An antibody Fv against Universal stress family protein 5, edit by edit

One aspartate stands out on the patch of Universal stress family protein 5 studied here: it is the only acidic residue in a site made largely of alanines, glycines, threonines and other small or uncharged side chains. It sits in a helix, beside a run of alanines, and offers a binder a negative charge to grip. Around it the surface is shallow, so most other contacts must come from packing and from hydrogen bonds to the backbone.

The binder is an antibody Fv with a heavy chain (HC) and a light chain (LC), each numbered sequentially from its first residue.

Target sequence: MYKHILIPIDGSARAYAGLAQGLGLASALGASVTVLTVYSAFRPTSMETVHLEGVHTEYEREATESARSYLSQAAAQADAAGVPCTTEMRESNNPAQTIIDVAMTQGCDLIAMASRGHGGLAAVLLGSQTQKVMAHSTLPVIVYR

Starting Fv: VH: QVQLVQSGAEVKKPGSSVKVSCKASGGSISKHRFSWVRQAPGQGLEWMGWISLLYGKTNYAQKFQGRVIITADESSNTAYMELNSLKSEDTAVYYCAKRSLYFDESSNSVHILGFDIWGQGTMVTVSS VL: DIVLTQTPLSLPVSLGDQASISCRSSQSLLFGKGNNFLHWYLQKPGQSPKLLIYKASNRASGVPDRFSGSGSGTDFTLKISRVEAEDLGVYFCSQDVNGPPITFGAGTKLELK

The predicted pose of the binder on its target:
Amino acid sequence: MYKHILIPIDGSARAYAGLAQGLGLASALGASVTVLTVYSAFRPTSMETVHLEGVHTEYEREATESARSYLSQAAAQADAAGVPCTTEMRESNNPAQTIIDVAMTQGCDLIAMASRGHGGLAAVLLGSQTQKVMAHSTLPVIVYR
Amino acid sequence: QVQLVQSGAEVKKPGSSVKVSCKASGGSISKHRFSWVRQAPGQGLEWMGWISLLYGKTNYAQKFQGRVIITADESSNTAYMELNSLKSEDTAVYYCAKRSLYFDESSNSVHILGFDIWGQGTMVTVSS
Amino acid sequence: DIVLTQTPLSLPVSLGDQASISCRSSQSLLFGKGNNFLHWYLQKPGQSPKLLIYKASNRASGVPDRFSGSGSGTDFTLKISRVEAEDLGVYFCSQDVNGPPITFGAGTKLELK
Repeated sequence: MYKHILIPIDGSARAYAGLAQGLGLASALGASVTVLTVYSAFRPTSMETVHLEGVHTEYEREATESARSYLSQAAAQADAAGVPCTTEMRESNNPAQTIIDVAMTQGCDLIAMASRGHGGLAAVLLGSQTQKVMAHSTLPVIVYR
Repeated sequence: QVQLVQSGAEVKKPGSSVKVSCKASGGSISKHRFSWVRQAPGQGLEWMGWISLLYGKTNYAQKFQGRVIITADESSNTAYMELNSLKSEDTAVYYCAKRSLYFDESSNSVHILGFDIWGQGTMVTVSS
Repeated sequence: DIVLTQTPLSLPVSLGDQASISCRSSQSLLFGKGNNFLHWYLQKPGQSPKLLIYKASNRASGVPDRFSGSGSGTDFTLKISRVEAEDLGVYFCSQDVNGPPITFGAGTKLELK
């Protein structure tokens, strides 16, 4: 039976709906959760922005402030659900691999994530990062629609 | 900052009931889980149960199953603990308590603290 | 239920002494890497408990750095590097690793010799 669930979030409404479902599962199983958010590394779009140290610093501050807000909201929901919770944030341009790596290093035995998008086909409503996690994870993955 | 203020001391006879209130200020109870913890004179702390209005859930320690009822009233921002069929060993100080969140900038982690906010306690004395 | 066993139950000290209190858990309190759901409280006479240490080793706001927590899994220690008069009282450990029930140790009374 699953004991420690990784739940990635990105601040979207779909991620929080998935979080609510993942917390419901954790509560029913008596499991704990790690909530993870991944934000993109600073990627300058021109040579001028590469040389502006203030722009890089402001990006990092704003990105971490947003990540803090997402994790604080998630931790509050986990606490209200009676689910033990830890939080993690990571800077990465490869969210799927980061999700898998954090799940392994935190000792998670399940990854629970929202479907992020929809395709042109009604039967396939999976985002690219969700598909990549499913393809590369050695842990079980549950996807909430 | 959330503060918890409890109702006053009570003296009760065996077999009766007591209902202790815990009024929150500086934050809403609807998004929080509130616990009740008691302490008999000269004894340790004993968790009784908790309530979450957000999830419509209560959970009671097995020792108190069937005798304790924990409720909350969102409009008055107040949680309640009712203990029935009182016995002399129920003489204790009853506390409400909650946990807060803390963001640690040095580790970029959100921590759920242990019980960092406690009511002042309500002495309930059960005597014949 | 997870049982927490504190030793000693009474710890006589002189002011300025180093003090050490043990809490042993019947089950591991560790979740993930480095996340131990074990907390320490001080209760002074006539007062509500006050959180000192959360998650084994993190000092709560306003707690002096003479207090430190350590340990992982099943064995935990609270240390006071130099006991002051305001540190006298009863110390409790508590766990919430699997949600309810939340349990407490029996307490350790730190008192003057």

The aspartate is target Asp79. In the starting model, HC Arg33 and HC Arg99 both form salt bridges with it. HC Leu54 and HC Tyr55 lie on the neighboring alanines, HC Val110 reaches target Leu71 and Thr87, and the light chain covers target Ser32 and Thr86. All of these structures, and every verdict on binding below, come from computation on modelled interfaces; nothing here is measured. Each trial starts from the best design so far.

Trial 1 makes two edits: HC arginine 33 to glutamine and LC glycine 32 to tyrosine. Arg33 forms a salt bridge with target Asp79 and packs on Gly82; LC Gly32 only grazes His4 and Gln106. Computed binding goes down sharply, and the starting design stays in place. The model finds no trustworthy placement for the variant. Glutamine carries no charge to pair with Asp79, which probably matters, though the bulky tyrosine could also contribute.

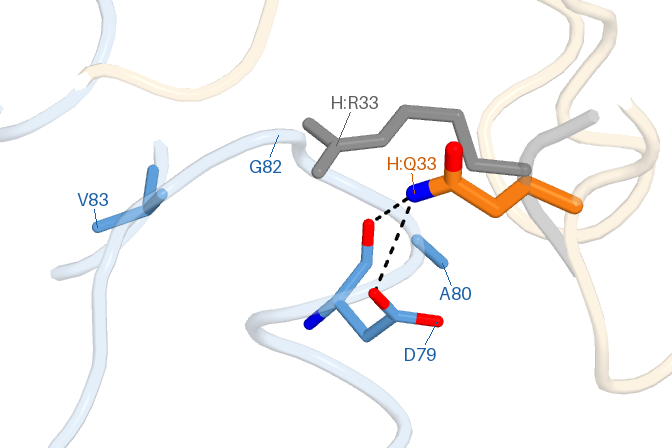
HC arginine 33 to glutamine, old side chain gray and new one orange, with target Asp79, Ala80, Gly82 and Val83 in blue. Dashes in these pictures mark polar contacts in a single prediction; a bond that most other predictions lack is treated as absent in the text.

Trial 2 pairs HC lysine 31 to arginine with HC arginine 99 to tyrosine. Lys31 makes slight contact with target Ala80, while Arg99 holds the second salt bridge to Asp79. The double variant is far less likely to bind, by the model, and is not kept. Again no reliable pose emerges. The first edit preserves positive charge and the second removes it, so the lost charge at 99 is the likelier cause, but the two are not separated.

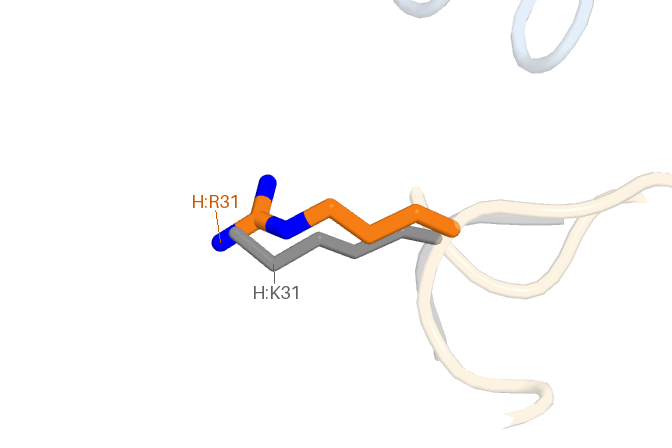
HC lysine 31 to arginine, laid onto the earlier design's pose, with no target residue close enough to be drawn.

Trial 3 changes four contact residues: HC leucine 54 to phenylalanine, HC tyrosine 55 to tryptophan, HC leucine 101 to tyrosine and HC isoleucine 112 to lysine. Leu54 packs on target Ala80; Tyr55 packs on Ala80 and Ala81 and hydrogen-bonds to the backbone of Gln77; Leu101 covers Ala75 and Ala76; Ile112 covers Ala75 and Asp79. The set is strongly disfavored by the calculation, and the best design so far is unchanged. With no dependable pose, there are no new contacts to read. Changing the size or polarity of four packed side chains together may be too much for the surface, but no single edit can be blamed.

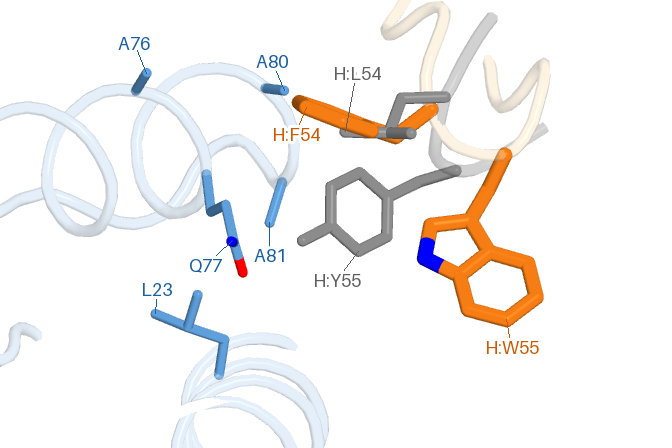
HC tyrosine 55 to tryptophan and leucine 54 to phenylalanine, laid onto the earlier design's pose, near target Leu23, Ala76, Gln77, Ala80 and Ala81.

Trial 4 combines HC leucine 54 to tryptophan with LC phenylalanine 31 to lysine. Leu54 still packs on target Ala80, and LC Phe31 on Ser32. Computed binding goes up, and both edits are carried forward. Trp54 now spans Ala76, Gln77 and Ala80, Lys31 keeps its packing on Ser32, and LC Lys55 gains a hydrogen bond to the backbone of Cys85. The wider reach of tryptophan is a plausible reason, but the pair was tested only together.

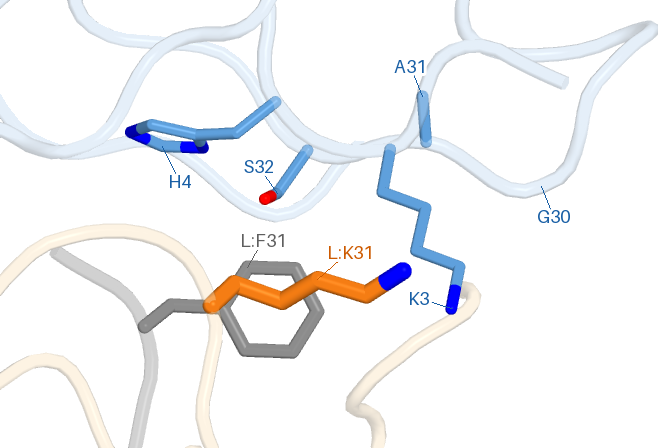
LC phenylalanine 31 to lysine, with target Lys3, His4, Gly30, Ala31 and Ser32.

Trial 5 is a single edit, LC proline 100 to glycine. The proline makes only marginal contact with target Gly82. The variant is favored by the calculation and becomes the best design so far. Gly100 has no steady contact, and HC Val110 even loses its packing on Ala75, so the contacts do not explain the gain. They do suggest that the proline side chain was not needed.

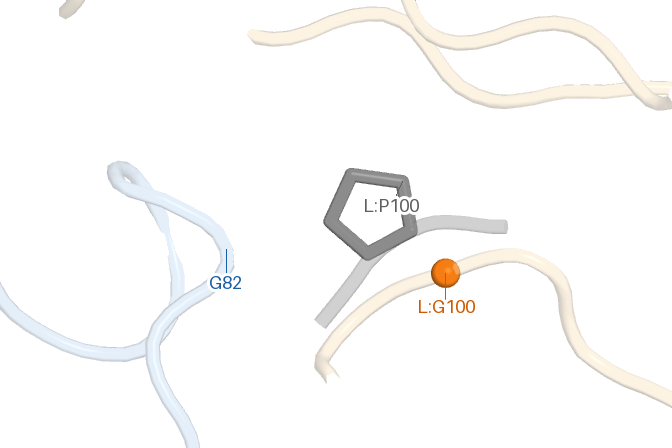
LC proline 100 to glycine, beside target Gly82.

Trial 6 edits HC serine 109 to threonine and HC valine 110 to leucine. Ser109 lightly touches target Thr87. Val110 packs on Leu71, Ser72 and Thr87, and its backbone hydrogen-bonds to Thr87. The pair is less likely to bind, by the model, and is dropped. Leu110 keeps every one of those contacts, while Thr109 has none that lasts. Both new side chains are larger, which may suit this spot less well, but the contact list does not settle it.

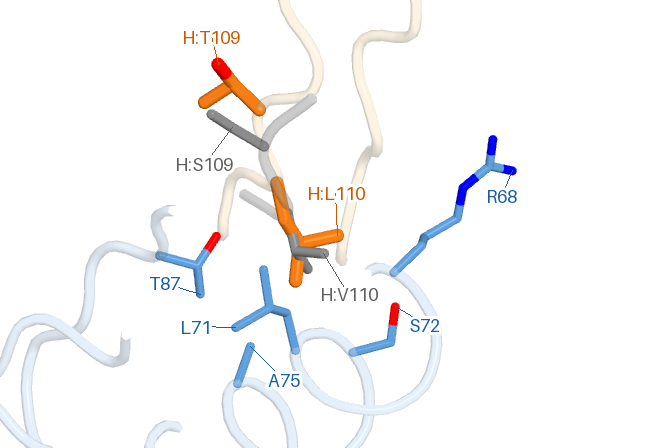
HC valine 110 to leucine and serine 109 to threonine, near target Arg68, Leu71, Ser72, Ala75 and Thr87.

Trial 7 tests HC arginine 33 to isoleucine alone. In the current model Arg33 has its salt bridge to target Asp79, a hydrogen bond to that residue's backbone, and packing on Asp79, Ala80 and Gly82. Computed binding drops heavily, so arginine stays. Ile33 still packs on Asp79 and Ala80, but both polar links are gone, and HC Lys57 loses a hydrogen bond to the backbone of Ala81. Greasy contact apparently cannot replace the charge.

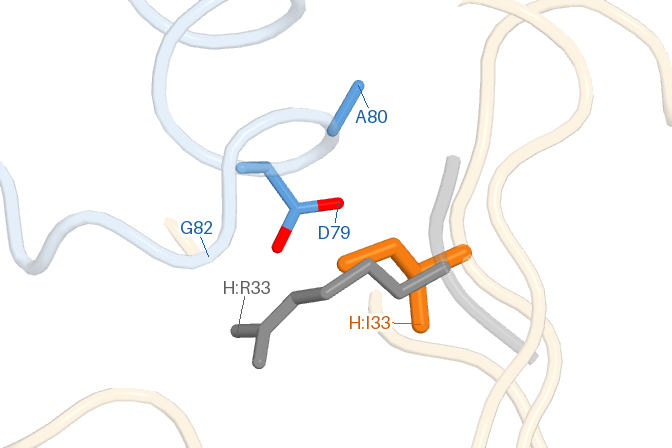
HC arginine 33 to isoleucine, with target Asp79, Ala80 and Gly82.

Trial 8 brings four edits: HC histidine 32 to glutamine, HC serine 52 to asparagine, HC histidine 111 to glutamate and HC leucine 113 to alanine. Only Ser52 has a firm contact, a hydrogen bond to the backbone of target Ala80; His32 brushes Asp79, and the other two have no steady contact. The combination is strongly disfavored by the calculation and is set aside. No usable pose results. The larger asparagine may disturb the bond at 52, but the other three edits remain possible causes.

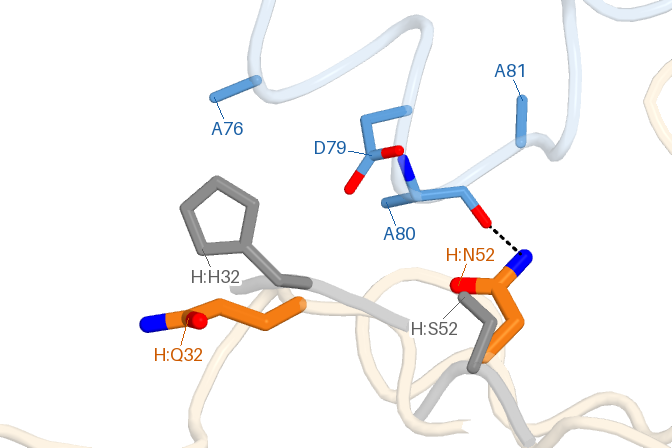
HC serine 52 to asparagine and histidine 32 to glutamine, near target Ala76, Asp79, Ala80 and Ala81.

Trial 9 edits HC lysine 31 to asparagine, HC serine 52 to threonine, HC tryptophan 54 to isoleucine and HC tyrosine 55 to phenylalanine. Lys31 grazes target Ala76 and Ala80, Ser52 hydrogen-bonds to the backbone of Ala80, Trp54 packs on Ala76, Gln77 and Ala80, and Tyr55 bonds to the backbone of Gln77 while packing on Ala80 and Ala81. By the model, binding becomes far less likely, and the best design so far stands. Thr52 keeps its bond, but Ile54 reaches only Ala80 and Phe55, lacking a hydroxyl, loses the link to Gln77. HC Arg33 also loses its bond to the backbone of Asp79. The smaller, less polar surface probably hurts, with no edit singled out.

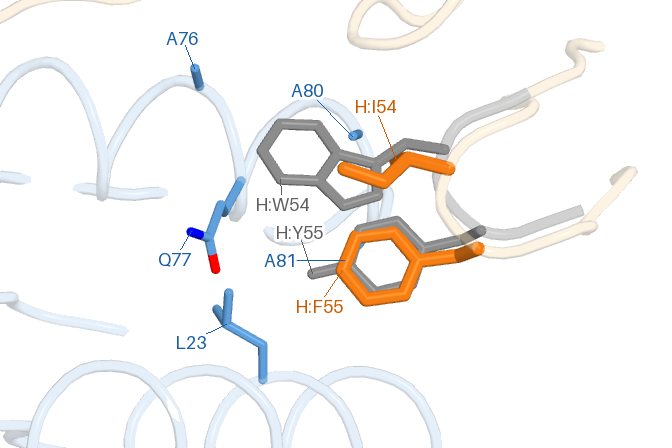
HC tyrosine 55 to phenylalanine and tryptophan 54 to isoleucine, near target Leu23, Ala76, Gln77, Ala80 and Ala81.

Trial 10 joins HC asparagine 108 to glycine with LC lysine 31 to phenylalanine, which restores the starting residue. Asn108 packs on target Met89, and LC Lys31 on Ser32. Computed binding goes down, and neither edit is kept. Gly108 barely meets Leu71 and Met89, whereas Phe31 packs on both His4 and Ser32. Glycine's missing side chain may account for part of the loss; the extra phenylalanine contact does not make up for it.

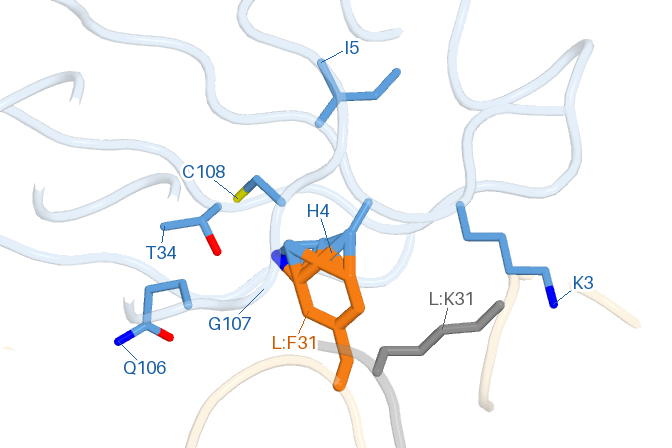
LC lysine 31 to phenylalanine, with target Lys3, His4, Ile5, Thr34, Gln106, Gly107 and Cys108.

Trial 11 edits HC tyrosine 55 to histidine, LC glycine 32 to valine, LC phenylalanine 37 to tyrosine and LC asparagine 98 to aspartate. Tyr55 has the contacts described above, LC Phe37 packs on target Pro84, and LC Gly32 and Asn98 touch the target only lightly. The calculation disfavors the set by a wide margin, and it goes no further. His55 bonds to the backbone of Ala80 instead of Gln77, Val32 packs on His4 and Ser32, and Tyr37 has only faint contact left. LC Lys33 gains a salt bridge with Glu88, yet HC Arg33 and HC Trp50 lose their packing on Gly82. Weaker heavy-chain packing may outweigh the light-chain gains.

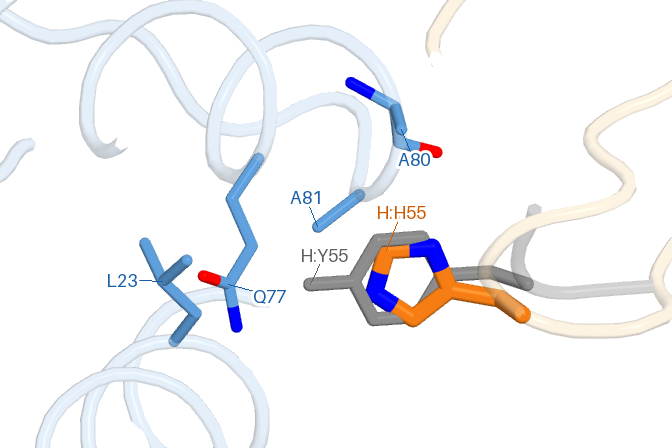
HC tyrosine 55 to histidine, with target Leu23, Gln77, Ala80 and Ala81.

Trial 12 tests LC asparagine 98 to arginine alone. Asn98 lightly touches target Gly30, Gly82 and Pro84. Computed binding is about unchanged, and asparagine remains in the best design so far. Arg98 is just as loosely placed, near Gly82 and Pro84. The likely reading is that a side chain with so little contact has little influence.

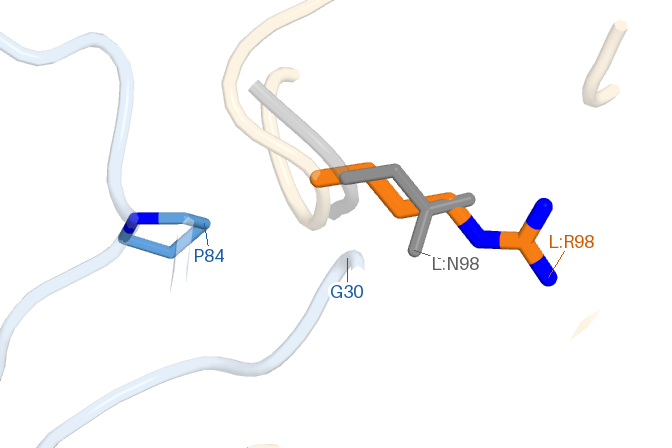
LC asparagine 98 to arginine, near target Gly30 and Pro84.

Trial 13 edits HC arginine 33 to glutamate and HC phenylalanine 103 to tyrosine. Arg33 holds target Asp79 as before, and Phe103 packs on Arg68. The variant is far less likely to bind, by the model, and is rejected. It has no credible pose. Glutamate would place a negative charge near Asp79, where repulsion is expected, though the tyrosine edit is not excluded.

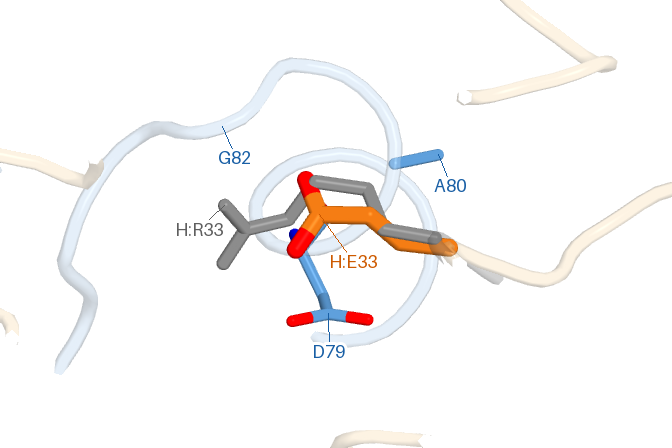
HC arginine 33 to glutamate, laid onto the earlier design's pose, with target Asp79, Ala80 and Gly82.

Trial 14 combines HC tyrosine 55 to tryptophan, HC threonine 58 to isoleucine, HC isoleucine 112 to methionine and LC asparagine 98 to arginine. Tyr55 bonds to the backbone of target Gln77 and packs on Ala80 and Ala81; Ile112 packs on Ala75 and Asp79; Thr58 has no steady contact, and LC Asn98 only light ones. Computed binding rises, and all four edits are carried forward. Trp55 gives up the hydrogen bond but packs on Ala20, Leu23, Gly24, Gln77, Ala80 and Ala81. Met112 keeps only Asp79, and Ile58 still has no steady contact. The broad aromatic surface at 55 is the most visible gain, though the credit is shared; the arginine at LC 98 made little difference alone.

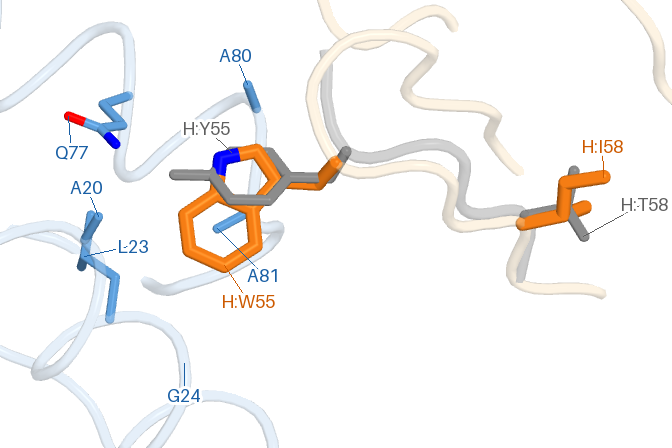
HC tyrosine 55 to tryptophan and threonine 58 to isoleucine, near target Ala20, Leu23, Gly24, Gln77, Ala80 and Ala81.

Trial 15 edits HC serine 52 to threonine, HC tryptophan 55 to phenylalanine, HC methionine 112 to isoleucine and LC arginine 98 to asparagine. Ser52 bonds to the backbone of target Ala80, Trp55 has its wide footprint, Met112 packs on Asp79, and LC Arg98 lightly touches Gly82 and Pro84. The result is a large fall in computed binding, and the previous design is retained. Phe55 merely grazes Gln77, Thr52 loses its hydrogen bond, and HC Arg33 loses its bond to the backbone of Asp79. The smaller ring at 55 probably gives up much of the packing, but the edits were not separated.

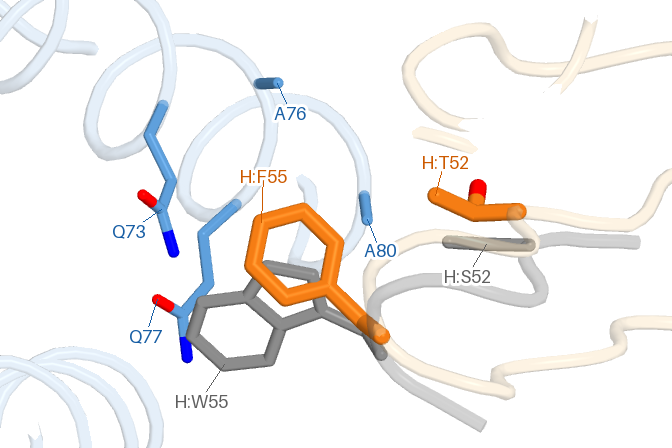
HC tryptophan 55 to phenylalanine and serine 52 to threonine, with the old binder laid onto the new pose, near target Gln73, Ala76, Gln77 and Ala80.

Trial 16 edits HC tryptophan 55 to histidine, HC lysine 57 to threonine, LC lysine 31 to glutamine and LC valine 97 to phenylalanine. Trp55 packs across the alanine patch, HC Lys57 hydrogen-bonds to target Ser27, LC Lys31 packs on Ser32, and LC Val97 just reaches Pro84. The group is heavily disfavored by the calculation and is not adopted. No pose can be relied on. Histidine is smaller and more polar than tryptophan, and threonine is shorter than lysine, so lost contact at either position may contribute.

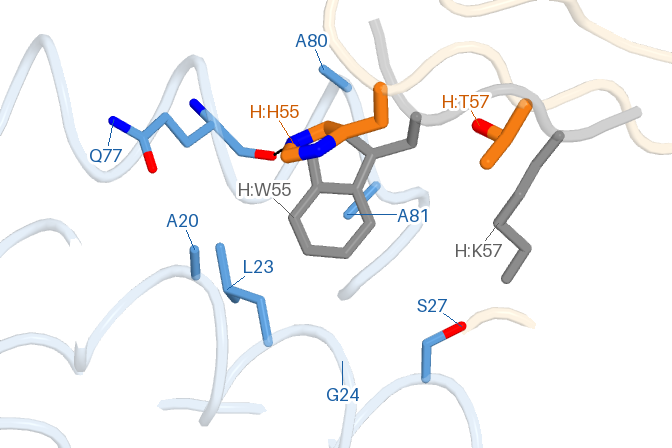
HC tryptophan 55 to histidine and lysine 57 to threonine, near target Ala20, Leu23, Gly24, Ser27, Gln77, Ala80 and Ala81.

The overall best is therefore the design from trial 14, predicted to bind far better than the starting Fv. It carries HC Trp54, Trp55, Ile58 and Met112, and LC Lys31, Arg98 and Gly100.

Final design: VH: QVQLVQSGAEVKKPGSSVKVSCKASGGSISKHRFSWVRQAPGQGLEWMGWISLWWGKINYAQKFQGRVIITADESSNTAYMELNSLKSEDTAVYYCAKRSLYFDESSNSVHMLGFDIWGQGTMVTVSS VL: DIVLTQTPLSLPVSLGDQASISCRSSQSLLKGKGNNFLHWYLQKPGQSPKLLIYKASNRASGVPDRFSGSGSGTDFTLKISRVEAEDLGVYFCSQDVRGGPITFGAGTKLELK

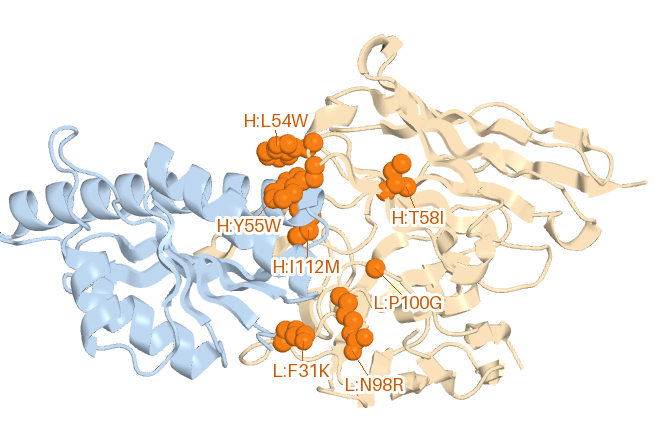
The whole final complex, target pale blue and binder pale orange, with the side chains that differ from the start as orange spheres.

What this target wants, as far as the predictions go, is first a positive charge facing Asp79. HC 33 should stay arginine: isoleucine alone is strongly disfavored, and glutamine and glutamate fail in pairs. HC Arg99 probably deserves the same care, on the evidence of one paired trial.

Next comes broad aromatic packing on the helix surface around Ala80. Tryptophan at HC 54 and HC 55 appears in the favored combinations, while phenylalanine or histidine at 55 appears only in disfavored ones. Tryptophan at 55 also failed in trial 3, in other company, so it is no guarantee. HC Ser52 and Lys57 supply hydrogen bonds and are best left alone; their replacements fared badly, though always alongside other edits. The same caution covers HC Val110, where a larger leucine brought no new contact, and HC Asn108, where glycine gave up packing on Met89.

On the light chain, the predictions favor glycine at 100, tested by itself, and tolerate asparagine or arginine at 98. Lysine at 31 belongs to the favored designs, but its own effect is unproven. Above all, avoid removing or reversing the charge at HC 33, and avoid shrinking the aromatic surface at HC 54 and 55.